The target is a DUF5666 domain-containing protein from an unclassified Shewanella, and the sequence used here may be just one domain of it. The binder is an antibody Fv, with VH and VL each numbered sequentially rather than by an antibody scheme.

Target sequence: MKKLIKNTAIIITSSLIYLSSSAIAAEIEGVISSVDNQQQTIEIHNTKLLVDNRTRIENSRMNFSDLRPGMYVEVDYIYLNNKLVATEIDLDD

Starting design: VH: EVQLVESGGGLVQPGGSLRLSCAASGYTFTDYFINWVRQAPGKGLEWVGWIYPLAAVSTYAADFKRRFTFSLDTSKSTAYLQMNSLRAEDTAVYYCAKEPDPDSPFGSYLDVWGQGTLVTVSS VL: DIQLTQSPSSLSASVGDRVTITCSASQDVRNALNWYQQKPGKAPKVLIYFADTLESGVPSRFSGSGSGTDFTLTISSLQPEDFATYYCQQSFSFPPTFGQGTKVEIK

Co-folded model of the target and the binder:
Amino acid sequence: MKKLIKNTAIIITSSLIYLSSSAIAAEIEGVISSVDNQQQTIEIHNTKLLVDNRTRIENSRMNFSDLRPGMYVEVDYIYLNNKLVATEIDLDD
Amino acid sequence: EVQLVESGGGLVQPGGSLRLSCAASGYTFTDYFINWVRQAPGKGLEWVGWIYPLAAVSTYAADFKRRFTFSLDTSKSTAYLQMNSLRAEDTAVYYCAKEPDPDSPFGSYLDVWGQGTLVTVSS
Amino acid sequence: DIQLTQSPSSLSASVGDRVTITCSASQDVRNALNWYQQKPGKAPKVLIYFADTLESGVPSRFSGSGSGTDFTLTISSLQPEDFATYYCQQSFSFPPTFGQGTKVEIK
């Protein structure tokens, strides 16, 4: 399947891709360490993720302006032209 | 030249189904989001959803998520919109539209649109 | 969802007039506000993205301004080919939403 964590080149399968990898689509879970208001990014485990109109947050109940450092989140994202774009963010209390 | 061409529109009875196609050319199909937007006659624009072909990930506006399904044939550079349980209020011109390169920190806009295909849901 | 309200809903103007269309968002959308032109029987065409950036090939008489909740599309000298309906669209928050449109008619 396609569950990869970009900050660590971790291969879930028995294939060879420990040497270098990029996730086309993946999931990351953790505490938001920072929020960049100008760039519209959140940071989890030193991974910056863009949050915009492509990103459904809490089943459309929140937007980027509601995200704060310290929140524990599960983020689905895609790799798009050298950027990571969040597609779904769920708060995990 | 980047082009998107919709097809598959037509007349269908309420409760029926219809599959629309969006054929892309002139760019690398898998690299860009495809959005679907509809416009009822004499009305404004309504976002239906997007699909990202490379990852086959898609999202729908809440009103459509149970009746509309996106799919792909990447060998034909084509996206599909399957519409089921159609209602009179689904009568609209359906557009597919492409997002540009994601150089923006604030999401994206729709830089190339197809010409649209008309779906009429009527008895 | 973020509502976008355009004003006016329609207007008539003469060739050469300065035309101003506004778009008010129900919530802060930063600069993530785009403008589209749609002529009768045609698909929309992007004019301005991210509030004030002119799309390539769009005449310089079109300009955009604003941030936050209040945005303006300006046509500095209206031309006959500018007869169209104009839509704003926010790209800050899911789901993307459109204004109801402003129809511009040439006298």

The site on the target spans a polar loop from Asp52 to Arg56, a greasy strand patch at Ile78 and Leu80, and a flank that includes Gln40, Asn63 and Phe64. All structures and binding effects described here are computed, and none has been measured.

## Variant 1: VH 54 and VL 30

Swapping VH Leu54 to Gly and VL Arg30 to Asn is predicted to boost binding, and this variant becomes the reference, the best design so far.

VH Leu54 rests against target Ile24, whereas glycine only grazes Ala23. VL Arg30 hydrogen-bonds to target Asn37, while asparagine just brushes Asn37 and Gln40. A backbone hydrogen bond to target Asn53 disappears at VL Phe92, and another appears at VH Ser108. Shorter side chains may let the loops settle differently, though the contacts do not clearly explain the gain.

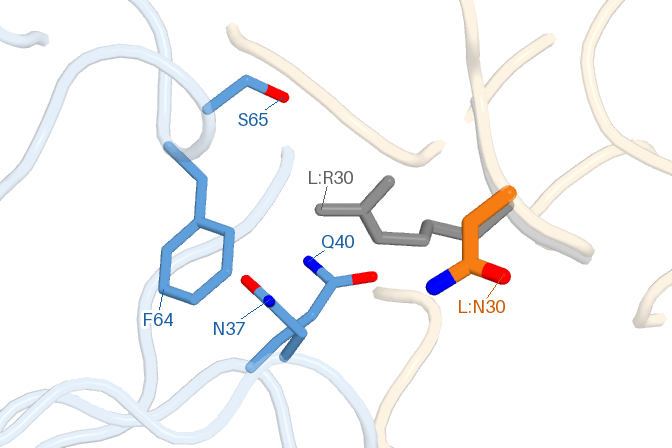
VL Arg30 to Asn near target Asn37, Gln40, Phe64 and Ser65, with the old side chain gray, the new one orange and the target blue. Each close-up shows one of several predicted models, with close polar atoms joined by dashes; the description keeps to bonds found in a majority of the models.

## Variant 2: VH 99 and VH 105

With VH Glu99 to Tyr and VH Pro105 to Gln, the design ranks far lower.

In the reference, VH Glu99 forms a salt bridge with target Arg54, and VH Pro105 leans on target Gln39. The variant has no reliable bound model. Tyrosine cannot balance arginine's charge, and losing proline may loosen CDR-H3, so either swap could be responsible.

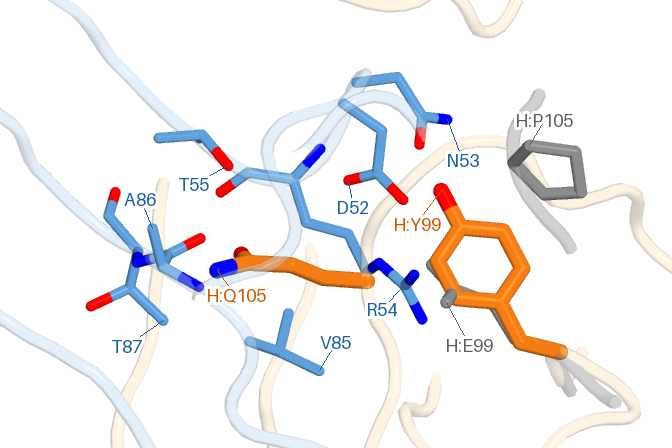
VH Glu99 to Tyr and Pro105 to Gln, overlaid on the reference pose near target Asp52, Arg54 and Thr87.

## Variant 3: VH 50 and VL 55

VH Trp50 to Tyr, paired with VL Glu55 to Gln, is predicted to diminish binding sharply.

The tryptophan lies against target Arg54 and Thr87, while VL Glu55 has no lasting target contact. The variant's placement is uncertain, but I suspect the VH swap, since tyrosine offers arginine a smaller aromatic face.

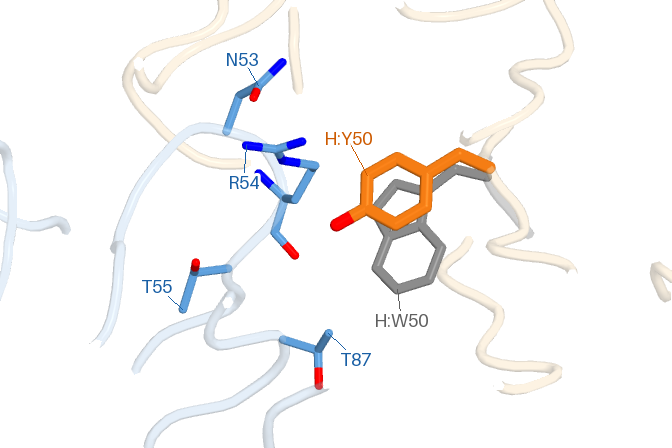
VH Trp50 to Tyr, overlaid on the reference pose beside target Arg54 and Thr87.

## Variant 4: VH 52 and VH 102

Changing VH Tyr52 to Thr and VH Pro102 to Lys ranks the design much lower.

The tyrosine covers target Ile78 and Leu80, and the proline meets Leu80 and Asn81. No dependable complex emerges after the swaps. A short threonine and a charged lysine are plausibly poor cover for this hydrophobic patch.

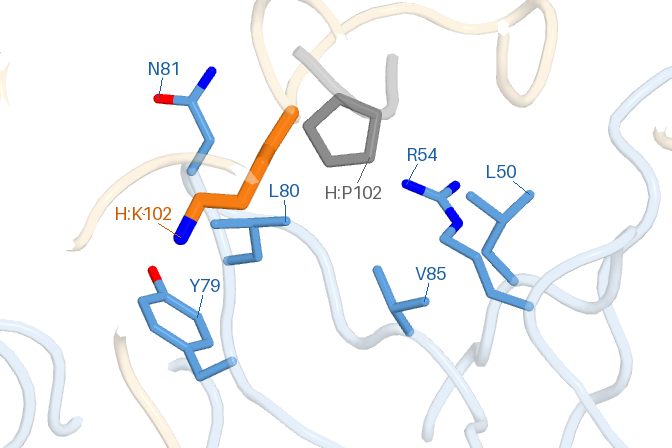
VH Pro102 to Lys, overlaid on the reference pose near target Arg54, Leu80 and Asn81.

## Variant 5: VH 106 and VL 92

VH Phe106 to Tyr and VL Phe92 to Tyr leave predicted binding about the same, and neither is kept.

Either ring at VH 106 skims target Gln38 and Gln40, and either ring at VL 92 sits against target Gln40 and Phe64. The added hydroxyls appear to be tolerated without finding useful partners.

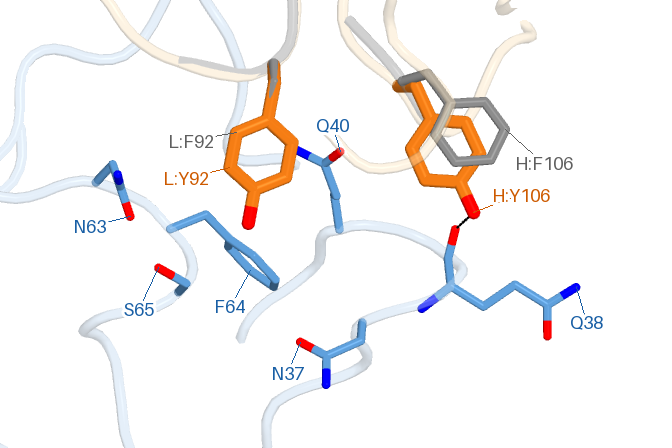
VH Phe106 to Tyr and VL Phe92 to Tyr near target Gln38, Gln40 and Phe64.

## Variant 6: VH 52 and VL 94

The variant carrying VH Tyr52 to Phe and VL Phe94 to Ile ranks far below the reference.

VH Tyr52 normally covers target Ile78 and Leu80, and VL Phe94 spreads across target Asn53, Thr55 and Arg56. With no trustworthy pose, the cause is open. The VH swap removes only a hydroxyl, so replacing the flat VL ring with a branched side chain seems the larger disturbance.

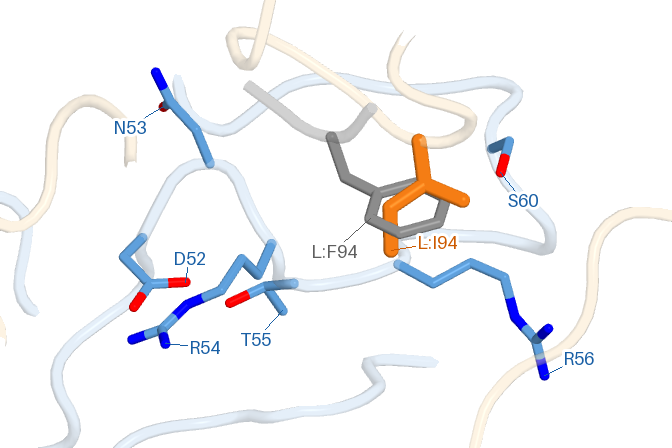
VL Phe94 to Ile beside target Asn53, Thr55 and Arg56.

## Variant 7: VH 55 and VH 102

A large drop in binding is predicted for VH Ala55 to Leu with VH Pro102 to Ser.

The alanine lightly touches target Ala23, Ala25 and Ile78, so leucine might crowd them. Serine gives up the rigid, nonpolar ring that meets target Leu80. The resulting model is too uncertain to separate these possibilities.

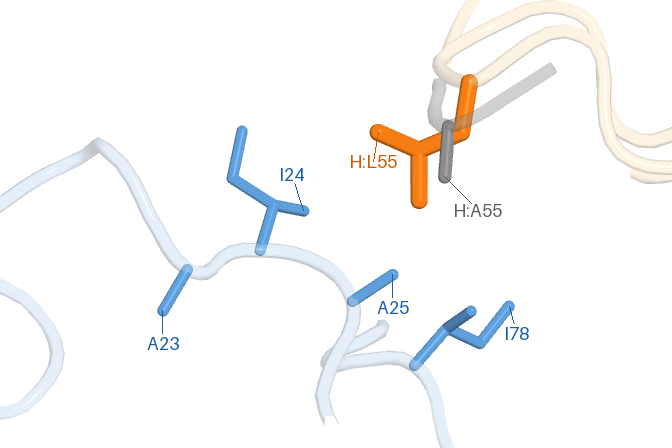
VH Ala55 to Leu near target Ala23, Ile24, Ala25 and Ile78.

## Variant 8: VH 102 and VL 91

Together, VH Pro102 to Tyr and VL Ser91 to Leu rank much lower.

VL Ser91 nestles against target Asn53 and shares a backbone hydrogen bond with it, a close approach that leucine could obstruct. No convincing pose remains. Lysine, serine and tyrosine at VH 102 have now all fared badly, hinting that proline's shape matters beside target Leu80, although each came with another swap.

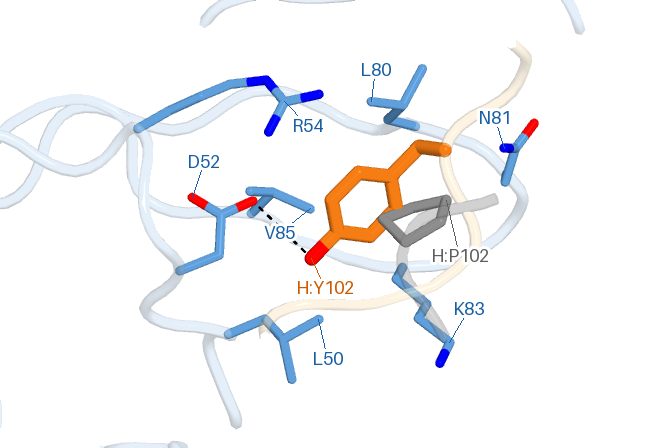
VH Pro102 to Tyr near target Leu80, Asn81 and Lys83.

## Variant 9: VH 103 and VH 107

VH Asp103 to Trp plus VH Gly107 to Lys is predicted to diminish binding greatly.

The aspartate makes glancing contact with target Lys83, and the glycine with target Asp52 and Asn53. The variant cannot be placed with confidence. Added bulk may distort CDR-H3, and the loop also loses a negative charge near the target's lysine.

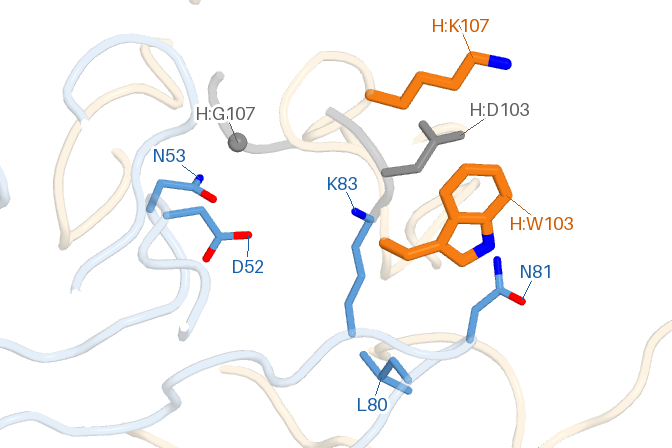
VH Asp103 to Trp and Gly107 to Lys near target Asp52, Asn53 and Lys83.

## Variant 10: VH 99 and VH 105

Swapping VH Glu99 to Trp and VH Pro105 to Trp puts the design far lower in the ranking.

These positions face target Arg54 and Gln39 in the reference, and again no credible complex forms. Like tyrosine, tryptophan at VH 99 trades the salt-bridging acid for neutral bulk. That is a likely cost, but both attempts also remove VH Pro105.

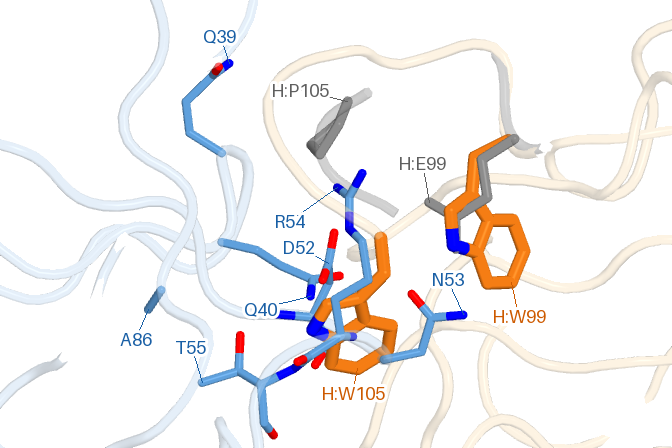
VH Glu99 to Trp and Pro105 to Trp, overlaid on the reference pose near target Gln39, Gln40 and Arg54.

## Variant 11: VH 106 and VL 30

For VH Phe106 to Glu with VL Asn30 to Phe, predicted binding falls steeply.

Both original residues merely skirt target Gln40, with the VH ring also near Gln38 and the VL amide near Asn37. The variant's pose is unreliable, and such light contacts do not explain so large a loss.

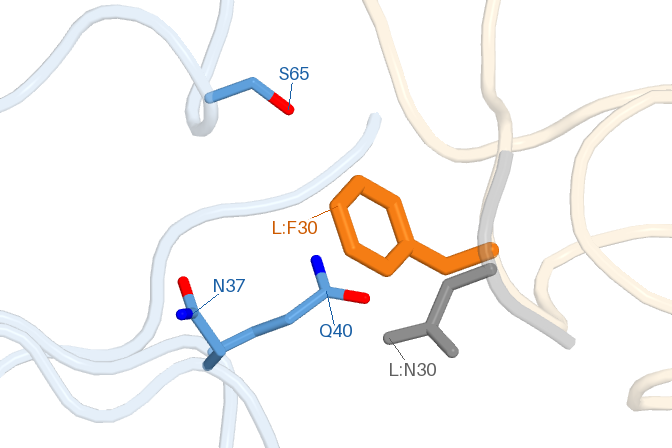
VL Asn30 to Phe, overlaid on the reference pose near target Asn37, Gln40 and Ser65.

## Variant 12: VL 31 and VL 93

VL Asn31 to Lys and VL Ser93 to Ala rank higher, and both carry forward into a new reference.

Neither residue at VL 31 holds a target contact. VL Ser93 grazes target Asp52, Asn53 and Asn63, whereas alanine settles against Asn63. Dropping a hydroxyl may allow a snugger fit, though a contribution from the lysine cannot be excluded. The gain comes despite losing the backbone hydrogen bond from VH Ser108 to target Asn53.

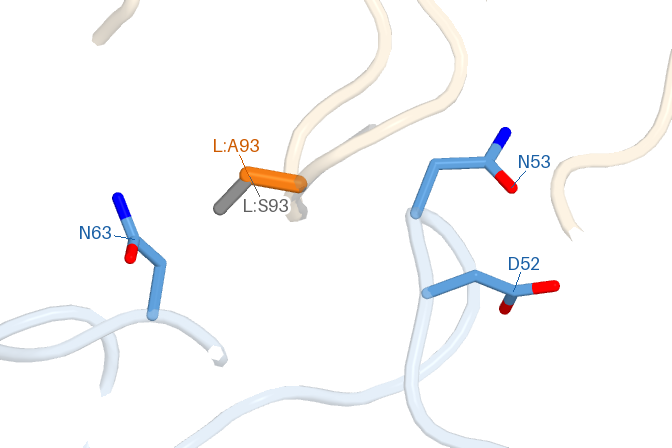
VL Ser93 to Ala beside target Asp52, Asn53 and Asn63.

## Variant 13: VH 57 and VH 108

Combining VH Val57 to Glu with VH Ser108 to Gly is predicted to diminish binding substantially.

Valine brushes target Ala25, and glutamate brushes both Ala25 and Ile78. Serine lightly meets target Asp52, Asn53 and Arg54, but glycine reaches only Asn53. VH Tyr52 also gains a contact with target Ile24. A charge beside nonpolar residues or a floppier CDR-H3 could account for the loss.

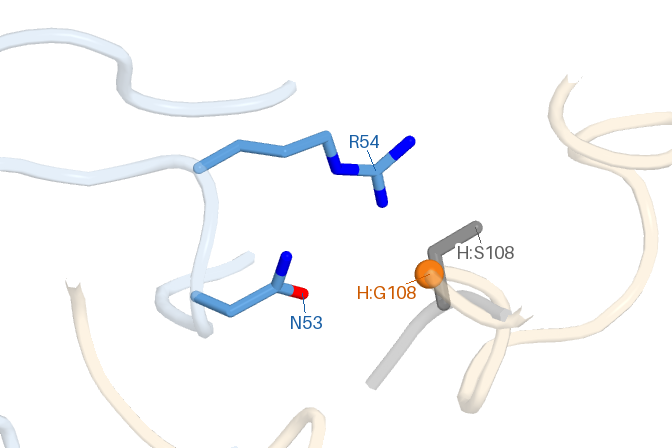
VH Ser108 to Gly beside target Asn53 and Arg54.

## Variant 14: VH 105 and VH 107

With VH Pro105 to Ala and VH Gly107 to Ala, the ranking holds roughly level, so the reference stays.

Neither position touches the target consistently in the current reference, and afterwards only VH Ala105 grazes target Lys83. Small side chains seem acceptable here, and this proline looks dispensable in this setting.

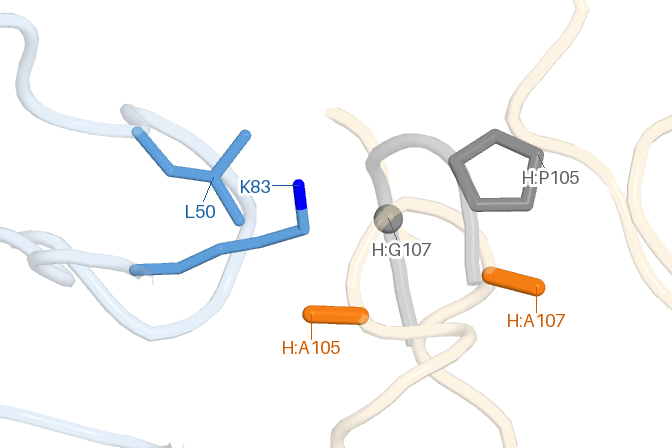
VH Pro105 to Ala and Gly107 to Ala near target Leu50 and Lys83, with the old binder overlaid on the new pose.

## Variant 15: VH 34 and VH 104

VH Ile34 to Met with VH Ser104 to Glu is predicted to boost binding, and both swaps are kept.

VH 34 stays out of contact with the target. VH Ser104 has no regular partner, but with glutamate there, both it and VH Pro102 make backbone hydrogen bonds to target Lys83. The added negative charge may help draw the loop toward that lysine, although no salt bridge appears and methionine could act indirectly.

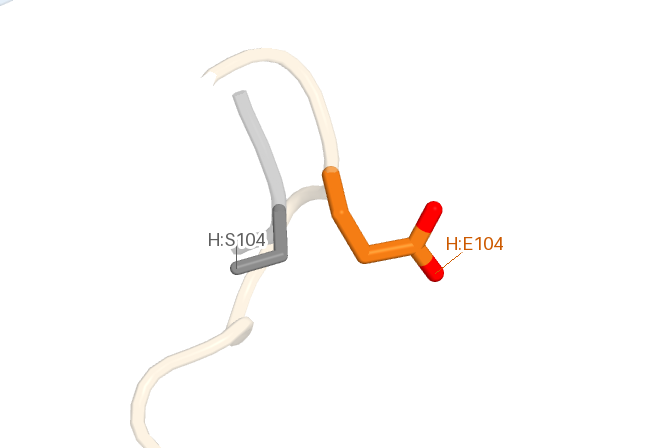
VH Ser104 to Glu, with no target residue close enough to be drawn.

## What this target wants

Variant 15 is the overall best and ranks far higher than the start, with a confidently modelled interface. It carries Met34, Gly54 and Glu104 in VH, and Asn30, Lys31 and Ala93 in VL.

Final design: VH: EVQLVESGGGLVQPGGSLRLSCAASGYTFTDYFMNWVRQAPGKGLEWVGWIYPGAAVSTYAADFKRRFTFSLDTSKSTAYLQMNSLRAEDTAVYYCAKEPDPDEPFGSYLDVWGQGTLVTVSS VL: DIQLTQSPSSLSASVGDRVTITCSASQDVNKALNWYQQKPGKAPKVLIYFADTLESGVPSRFSGSGSGTDFTLTISSLQPEDFATYYCQQSFAFPPTFGQGTKVEIK

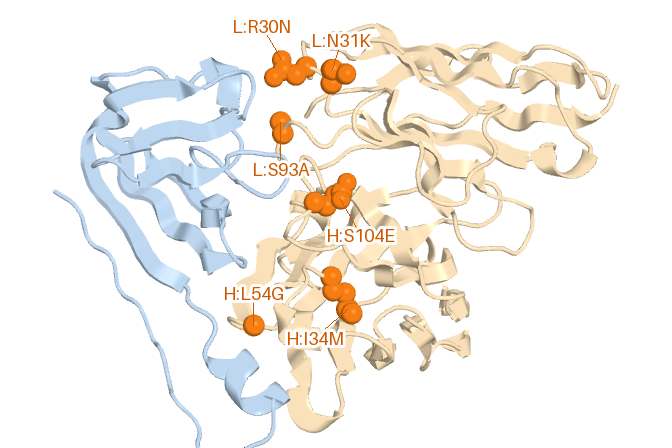
The final complex, with the target pale blue, the binder pale orange and side chains that differ from the start as orange spheres.

Because every swap came in a pair, single-position lessons are inferences. The predictions favor surrounding target Arg54 with an acid at VH 99 and aromatic rings at VH Phe33 and Trp50. Target Ile78 and Leu80 suit nonpolar cover from VH Phe33 and Tyr52, with VH Pro102 against Leu80. Next door, the favored design uses VH Asp103 to hydrogen-bond with target Asn81, and has glutamate at VH 104 by target Lys83.

Around target Asn53, the predictions favor small serines at VL 91 and VH 108, with VL Phe94 lying across the loop. Phenylalanine or tyrosine at VL 92 suits target Gln40 and Phe64, while VL Ala93 and Gln27 meet target Asn63.

They argue against shrinking the central aromatics, replacing VH Glu99 or Pro102, adding bulk to CDR-H3 or VL 91, and placing an acid at VH 57. The predicted gains come from swaps around the rim or away from the target that leave this core intact.